Client: How does a nanobody hold a protein face where exposed hydrophobic side chains sit among acidic and basic ones? That is the problem posed by this lipoprotein from Enterobacteriaceae.

The target sequence is MKKILLALAIPLVLAGCKPGEEKAISLAKSEVAANLKDPASAQFRNVKVAKMMDADEGRVFAIVCGEINGKNGFGAYAGFHPFFVELNMKSKGMFSKGVDYTLGKHFLSSRETPPLPDYTERCQ

The starting nanobody is QVQLQESGGGLVQAGGSLRLSCAASGSIGDDSLLTWYRQAPGKQREWVATMYIPYSLFYASSVEGRFTLSRDNAKNTVYLQMNSLKPEDTAVYYCNLQIGKTDYWGQGTQVTVSS

A model of the two together, with the target as the first chain:
């Protein structure tokens, strides 16, 4: 079974060496989409973790940046808009599912662009 | 290395306010974490708030809306403004600065909120 052999280098994708990069992206997408009238129709592109830092007590801070295209209140797409989400995640450990998290500053509307200084400071 | 000094603690009545300061002996670089913890007698240390330098702010749900982080970069100081204080906020408050994998700790400042 190769994934046990690779646990030191690669295979802890779900909870391993970078425990929250994929989770940070998933949480950020979920938060941004949840503010849409039709979350299931959300389109994403160029989504990345711009910053990430492990802290004490299993805490991970992350900043996720990307673009979202969602339907407005009339059901029409208006084009991709930038977003960012600041996350404070706490891992429950290797044998636990789920991640407790809170948001820092975030910009959740698919029809609004974050203020340029806020976006630049976080994403570029 | 870096030395941290907390100040601003004291005795205050419930509903009152205090501002804690964490002064660093040198400049606080980008991508550092400055965190406030608190510990009440007989309890485990509790995370309160973190600044992911330079701008990102995070709060425990128990203090969000009442506590506010801010920074004076020229003084190498991070502040914790604590409003609407409750007796449950009584604790020794500690400042922690994390640079990479290294932690620096202050000595703590006592906050006491009377009924």
């Amino acid at each position: 079974m190769k994934k046990i052999l690779l646990a030191l280098a690669i295979p802890l994708v779900l909870a391993g060496c970078k425990p929250g990069e994929e989770k940070a992206i998933s949480l950020a997408k979920s938060e941004v989409a949840a503010n849409l009238k039709d979350p299931a129709s959300a389109q994403f592109r160029n989504v990345k973790v711009a910053k990430m830092m492990d802290a004490d007590e299993g805490r991970v801070f992350a900043i996720v940046c990307g673009e979202i295209n969602g339907k407005n209140g009339f059901g029409a797409y208006a084009g991709f808009h930038p977003f960012f989400v600041e996350l404070n995640m706490k891992s429950k450990g290797m044998f636990s599912k789920g991640v407790d998290y809170t948001l820092g500053k975030h910009f959740l509307s698919s029809r609004e662009t974050p203020p340029l200084p806020d976006y630049t400071e976080r994403c570029q | 290395q870096v030395q941290l000094q907390e100040s601003g603690g004291g005795l205050v009545q419930a509903g009152g306010s205090l501002r804690l300061s964490c002064a660093a002996s040198g400049s606080i670089g980008d991508d550092s974490l400055l965190t406030w913890y608190r510990q009440a007698p007989g309890k485990q240390r509790e995370w309160v708030a973190t600044m992911y330098i330079p701008y990102s702010l995070f709060y425990a749900s128990s203090v969000e809306g009442r506590f506010t982080l801010s920074r004076d970069n020229a003084k190498n100081t991070v502040y914790l403004q604590m409003n609407s204080l409750k007796p449950e906020d009584t604790a020794v408050y500690y400042c922690n600065l994390q640079i990479g994998k290294t932690d620096y700790w202050g000595q703590g400042t006592q906050v006491t909120v009377s009924s």

Consultant: It must cover the hydrophobic surface while accommodating the surrounding charges. In the starting model, the nanobody's CDR1 and CDR2 loops cover target Met53 and Phe61, while CDR3 and the framework approach the acidic stretch from target Asp54 to Glu57. Numbering is sequential along each chain, with no antibody scheme. All structures and binding effects here are computed rather than measured, and may be mistaken.

Client: The first candidate is D31N+Y52R. Binder Asp31 in CDR1 forms a salt bridge with target Lys51, and Tyr52 in CDR2 rests on target Lys51, Met53 and Phe61. What happens?

Consultant: Predicted binding is much weaker, with no reliable pose. Losing the acid and adding a positive charge near Lys51 could both hurt, but their effects cannot be separated.

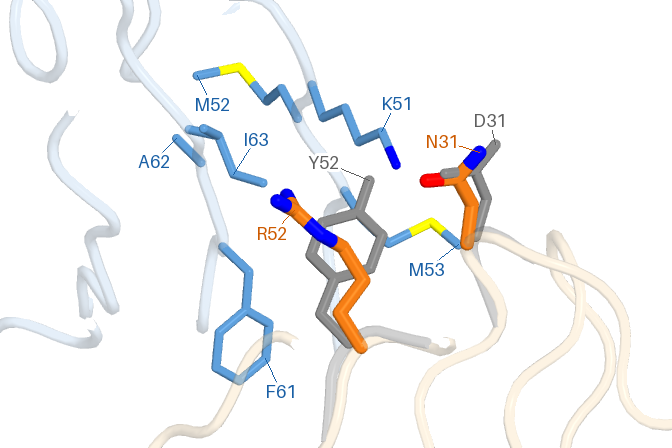
D31N+Y52R laid onto the earlier pose near target Lys51, Met53 and Phe61, with old side chains gray, new ones orange and target residues blue. Throughout, dashed lines are the polar contacts of just the one model drawn; the text follows the consensus of the predictions, so the two can differ.

Client: What about F58L? Binder Phe58 in CDR2 touches target Phe61, Glu86, Leu87, Asn88 and Gly104.

Consultant: The calculation strongly disfavors it and finds no convincing placement. Leucine is hydrophobic, but probably cannot cover the strands as a flat ring does.

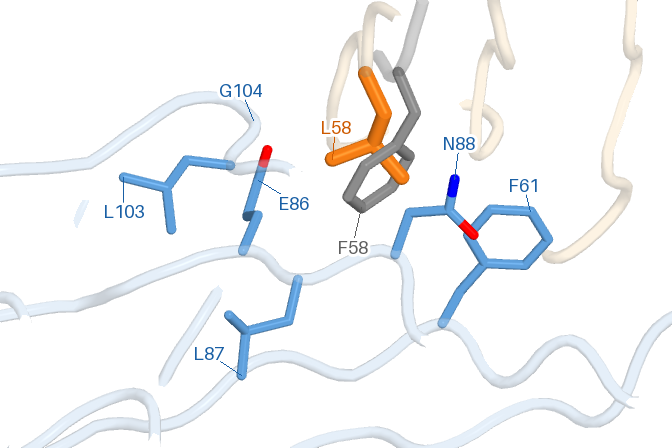
F58L beside target Phe61, Glu86 and Asn88.

Client: And F58H, with a different ring against that patch?

Consultant: The modelled interaction gets far weaker, again without a dependable pose. Histidine is smaller and more polar, suggesting that this spot needs both size and hydrophobicity.

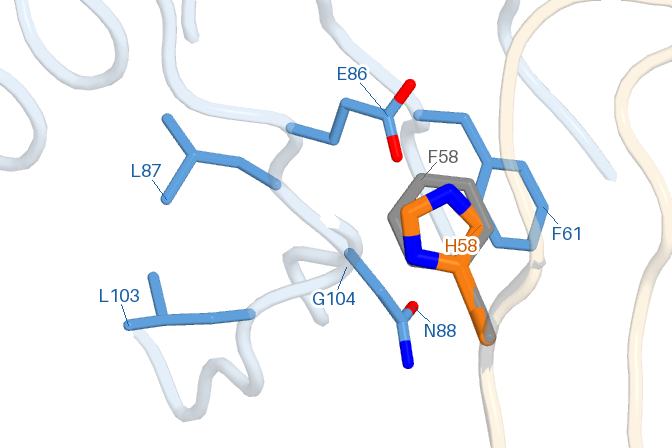
F58H laid onto the earlier pose near target Phe61, Glu86 and Asn88.

Client: Binder Tyr55 in CDR2 leans on target Glu121. How does Y55K fare?

Consultant: Predicted binding is much weaker, and the complex is uncertain. Lysine could in principle pair with the glutamate, but the tyrosine ring apparently offers more.

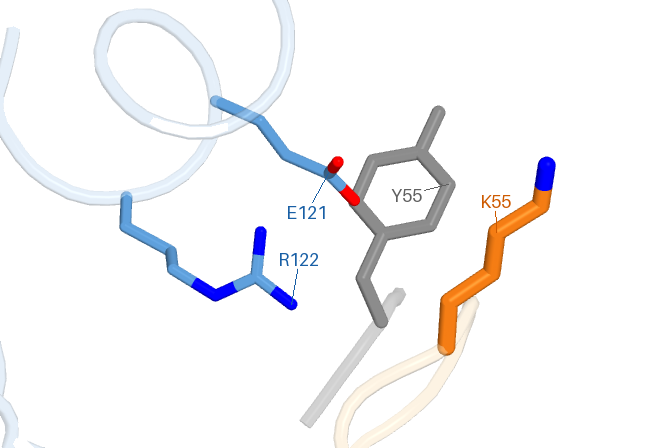
Y55K near target Glu121 and Arg122.

Client: Y55R+Y59R replaces that same tyrosine on Glu121, along with binder Tyr59 in CDR2, which only grazes target Thr102.

Consultant: The pair is heavily disfavored by the calculation, with no trustworthy pose. That fits a need for tyrosine at 55, though either replacement could contribute.

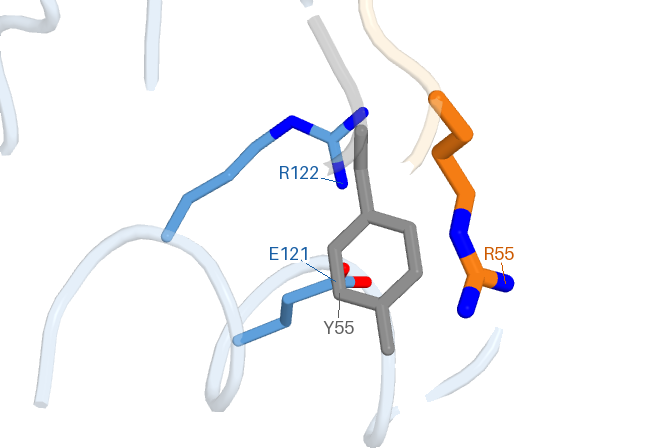
Y55R near target Glu121 and Arg122.

Client: What does L33Y do? Binder Leu33 in CDR1 sits against target Met53, Ala55 and Phe61.

Consultant: The modelled interaction gets much weaker, and no clear pose emerges. Tyrosine may be too bulky for the space.

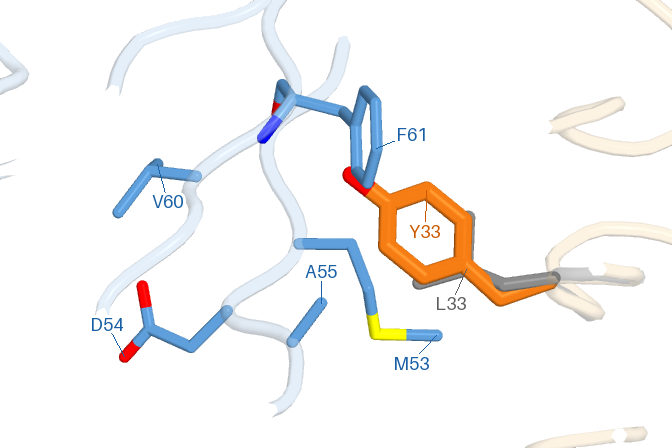
L33Y laid onto the earlier pose near target Met53, Ala55 and Phe61.

Client: And Y52S, at the binder tyrosine covering target Lys51, Met53 and Phe61?

Consultant: Predicted binding is weaker. Serine only brushes Met53, although binder Phe58 gains contact with target Leu103. The short side chain probably leaves hydrophobic surface uncovered.

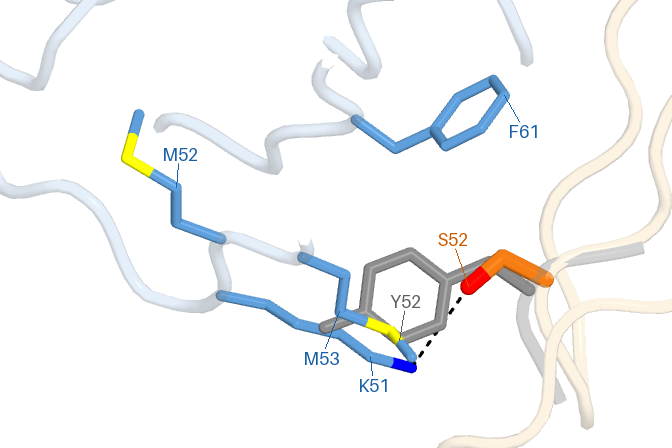
Y52S beside target Lys51, Met53 and Phe61.

Client: Next is D103Y. Binder Asp103 in CDR3 lies close to target Asp56, another negative charge.

Consultant: The calculation favors it, making it the best design so far. Tyr103 settles against Asp56. Relief of repulsion is the likely reason, perhaps helped by the added contact.

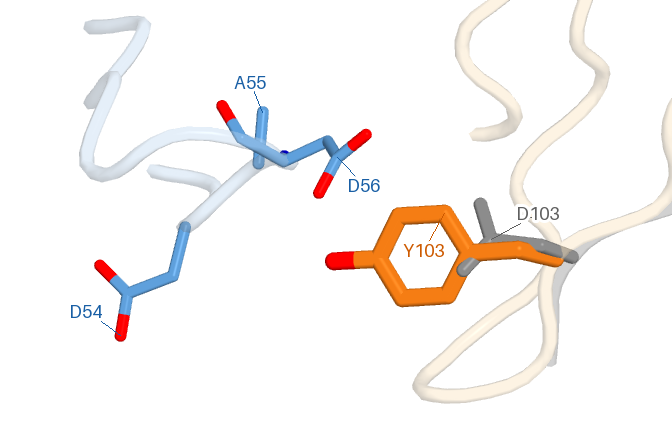
D103Y beside target Asp54, Ala55 and Asp56.

Client: Keeping Tyr103, what about Y52E, at the ring on target Lys51, Met53 and Phe61?

Consultant: Predicted binding is far weaker. Glutamate makes a salt bridge with Lys51 and still touches Met53, but loses Phe61. An ion pair apparently cannot repay the loss of the ring and the cost of a charge beside hydrophobic surface.

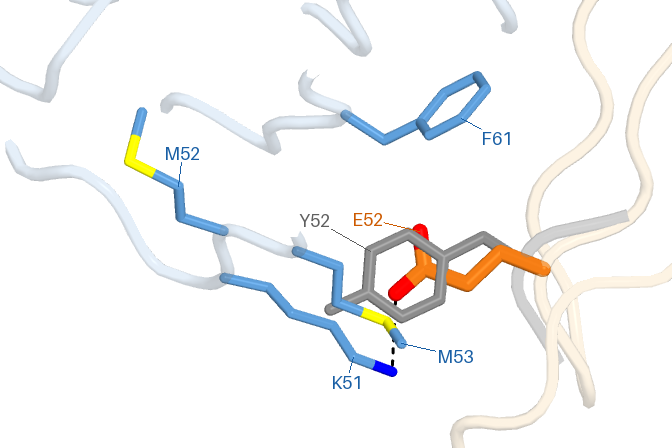
Y52E beside target Lys51, Met53 and Phe61.

Client: How about T50R? Binder Thr50 in CDR2 touches target Phe61.

Consultant: It is strongly disfavored by the calculation. Arginine hydrogen-bonds to target Asn88 but lies near the positive target Arg59, and binder Tyr52 loses target Met53. Repulsion and crowding probably outweigh the new contacts that neighboring residues make.

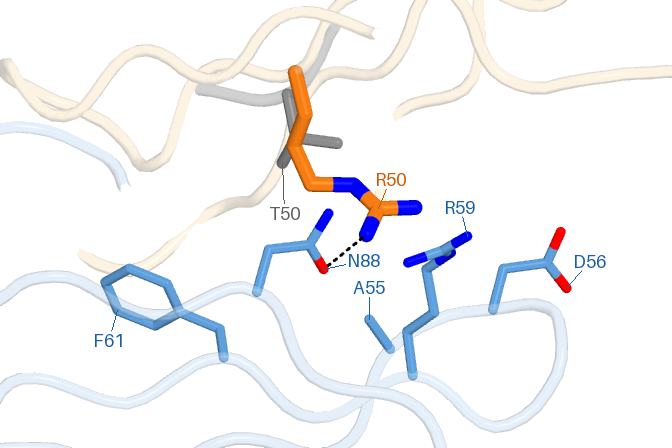
T50R among target Arg59, Phe61 and Asn88.

Client: Then Y59W, at the binder tyrosine that skims target Thr102?

Consultant: The modelled interaction gets weaker. Tryptophan makes the same marginal contact, so the contacts do not explain the decline.

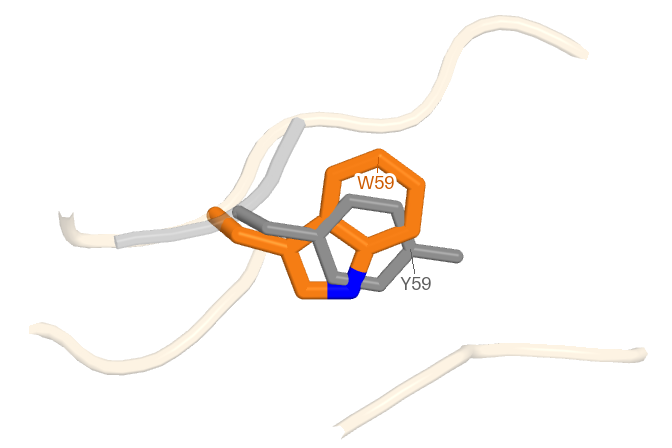
Y59W, with no target residue close enough to be drawn.

Client: Y52Q+F58G changes the binder ring on target Lys51, Met53 and Phe61, and the one spanning target Phe61, Glu86, Leu87, Asn88 and Gly104.

Consultant: Predicted binding is much weaker, with no credible pose. Both rings flanking Phe61 are gone, and the single replacements suggest that either loss could hurt.

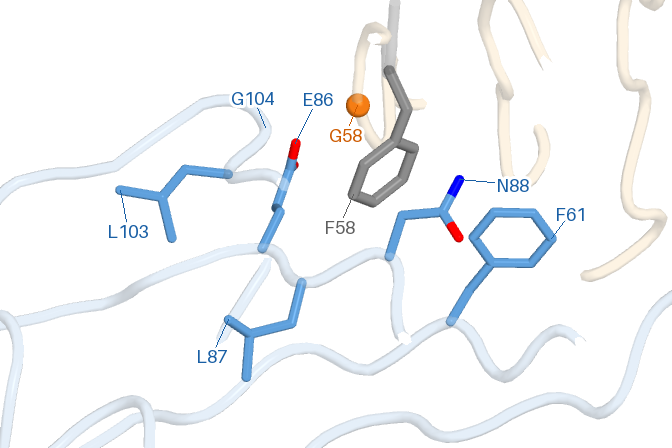
F58G near target Phe61, Glu86 and Asn88.

Client: What about L57T+Y103K? Binder Leu57 in CDR2 lightly touches target Glu86 and Gly104, while Tyr103 rests on target Asp56.

Consultant: Predicted binding is stronger, and this becomes the best design so far. Lys103 keeps the contact with Asp56 and adds a salt bridge, while Thr57 just grazes Gly104. Binder Tyr55 gains target Lys51 and Ile63, hydrogen-bonding to the lysine. Meanwhile, binder Leu33 loses target Ala55, and binder Arg45 loses a salt bridge to Asp56. Charge pairing at 103 is a plausible cause, but neither replacement is isolated.

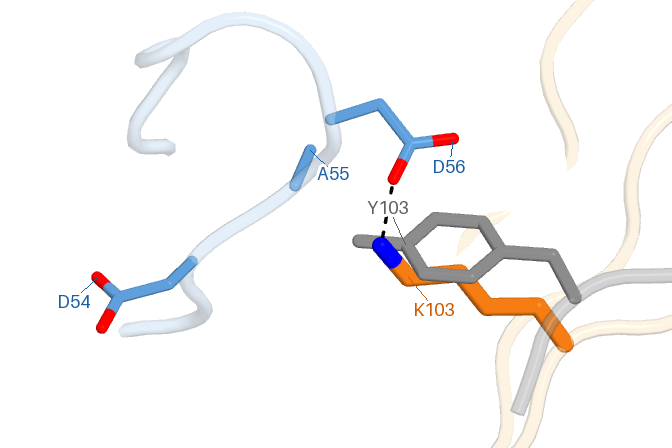
Y103K beside target Asp54, Ala55 and Asp56.

Client: With Thr57 and Lys103 carried forward, how does L33I fare? Binder Leu33 now touches target Met53 and Phe61.

Consultant: The modelled interaction gets stronger, so Ile33 joins the best design so far. It contacts Met53 and Ala55. Binder Tyr52 gains Ala55 and a hydrogen bond to target Asn88, and framework Tyr37 hydrogen-bonds to target Asp56. In exchange, binder Thr50 leaves Phe61, Tyr52 leaves target Lys51, and Tyr55 loses its hydrogen bond there. The different branching may let neighboring residues seat better.

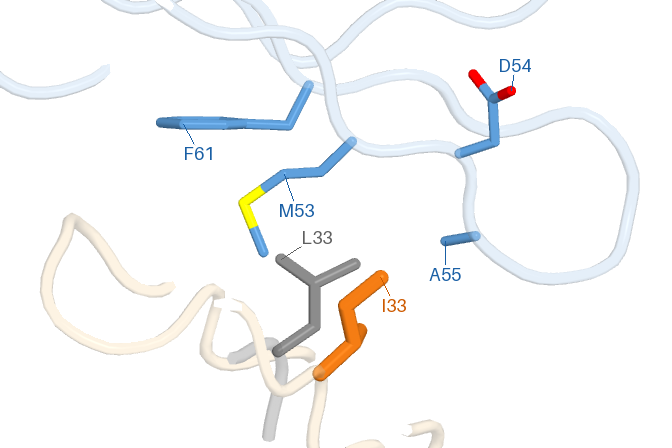
L33I beside target Met53, Ala55 and Phe61.

Client: And D31K+I53V? Binder Asp31 pairs with target Lys51, and binder Ile53 in CDR2 hardly reaches target Met53.

Consultant: Predicted binding is essentially unchanged, so neither is kept. Both new residues only brush Met53, and binder Tyr55 picks up target Glu121. The salt bridge at 31 seems dispensable, unless other changes offset its loss.

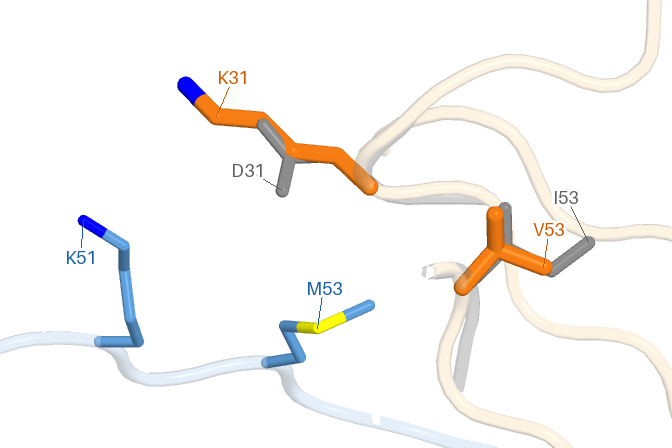
D31K+I53V near target Lys51 and Met53.

Client: Consider Y52I+T57F. Binder Tyr52 now covers target Met53, Ala55 and Phe61 and hydrogen-bonds to Asn88, while Thr57 has no stable contact.

Consultant: The calculation disfavors it. Ile52 keeps only Met53 and Phe61, and Phe57 skims target Glu86, Gly104 and Lys105. Binder Tyr55 shifts from target Lys51, Met53 and Phe61 to Glu121. Losing the reach and hydroxyl of Tyr52 may matter, though Phe57 could contribute.

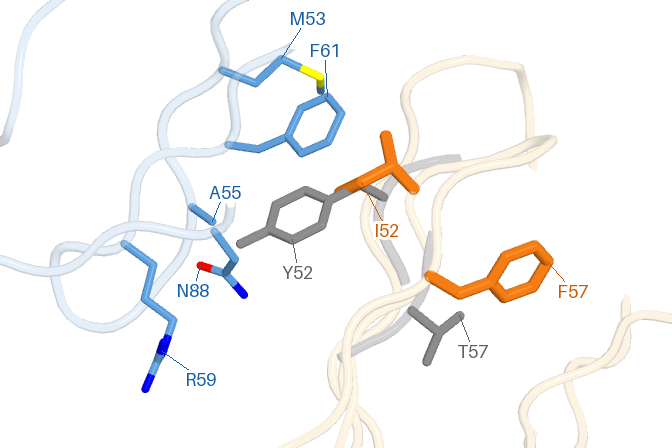
Y52I+T57F, with target Met53, Phe61 and Asn88.

Client: What about Y55S? In the best design so far, binder Tyr55 contacts target Lys51, Met53, Phe61, Ile63 and Arg122.

Consultant: The modelled interaction gets far weaker. Serine hydrogen-bonds to target Glu121 but gives up that broad contact. Binder Tyr52 also loses Met53, and binder Ser56 loses its hydrogen bond to the backbone of target Lys105. The ring probably helps seat the whole loop.

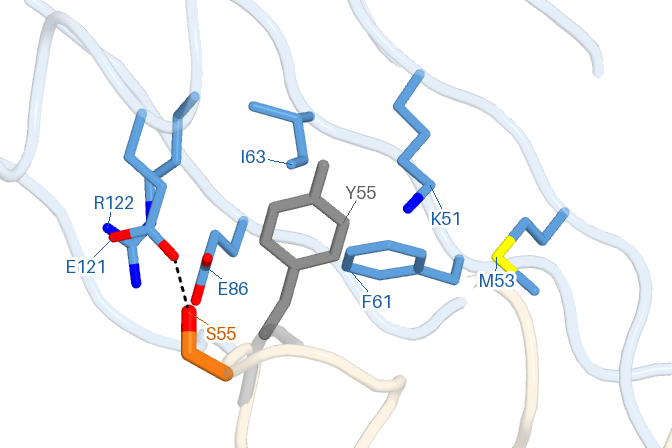
Y55S, with target Met53, Phe61, Ile63 and Glu121.

Client: And I33L+Y52L? Binder Ile33 touches target Met53 and Ala55, while Tyr52 contacts both of those, plus Phe61 and Asn88.

Consultant: Predicted binding is weaker. Leu33 adds Phe61, and Leu52 touches Met53, Phe61 and target Ile63. The hydrogen bonds from position 52 to Asn88 and from binder Tyr37 to target Asp56 disappear, and binder Tyr55 leaves Met53 and Phe61. Undoing L33I and removing the ring could each contribute.

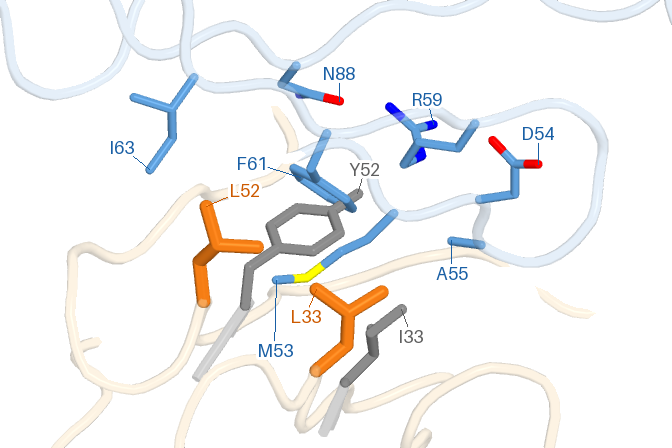
I33L+Y52L, with target Met53, Ala55, Phe61 and Asn88.

Client: How does Y55L fare, at the binder ring on target Lys51, Met53, Phe61, Ile63 and Arg122?

Consultant: It is sharply disfavored by the calculation. Leucine touches only target Glu121 and Arg122, and binder Tyr52 and Ser56 suffer the same losses as with Y55S. Hydrophobicity alone seems unable to replace tyrosine's shape and reach.

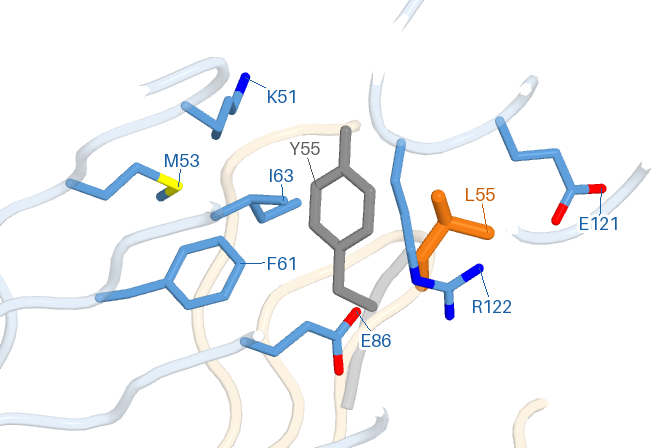
Y55L, with target Met53, Phe61, Glu121 and Arg122.

Client: Which design comes out best overall?

Consultant: The one carrying L33I+L57T+D103K. Its predicted binding is much stronger than the starting nanobody's, and its interface is modelled with confidence.

Its sequence is QVQLQESGGGLVQAGGSLRLSCAASGSIGDDSILTWYRQAPGKQREWVATMYIPYSTFYASSVEGRFTLSRDNAKNTVYLQMNSLKPEDTAVYYCNLQIGKTKYWGQGTQVTVSS

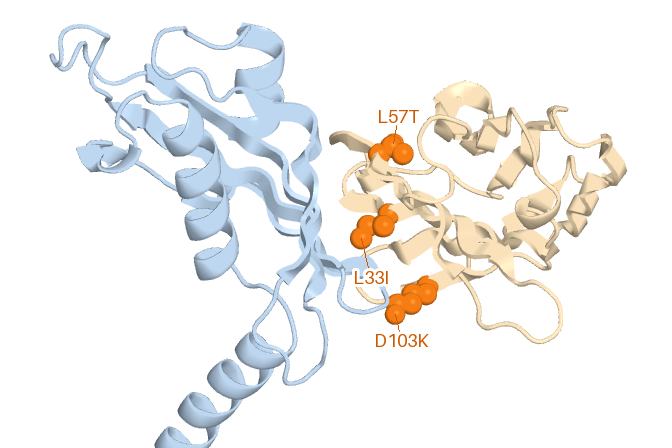
The whole final complex, with the target pale blue, the binder pale orange and side chains that differ from the start as orange spheres.

Client: So what does this target want from a binder?

Consultant: The predictions favor aromatic CDR2 residues around target Phe61: Tyr52 reaching Met53 and hydrogen-bonding to Asn88, Tyr55 extending to Ile63 and Arg122, and Phe58 lying across Asn88 and Thr102 to Gly104. Beside them, they favor a compact, branched hydrophobic residue at binder position 33, with isoleucine ahead of leucine.

At the edges, they favor a neutral or positive residue at binder position 103, facing target Asp56. The best design uses lysine, which arrives together with Thr57. Binder Tyr37, Arg45 and Gln98 also meet that acidic stretch, while Trp47 rests on target Arg59 and Ser56 bonds to target Glu86 and Lys105, though none of those binder residues is varied.

The calculation disfavors an acid at binder position 103, arginine at 50, tyrosine at 33 and tryptophan at 59. Above all, it disfavors trading the rings at 52, 55 and 58 for smaller or charged side chains, even when that creates a salt bridge or hydrogen bond.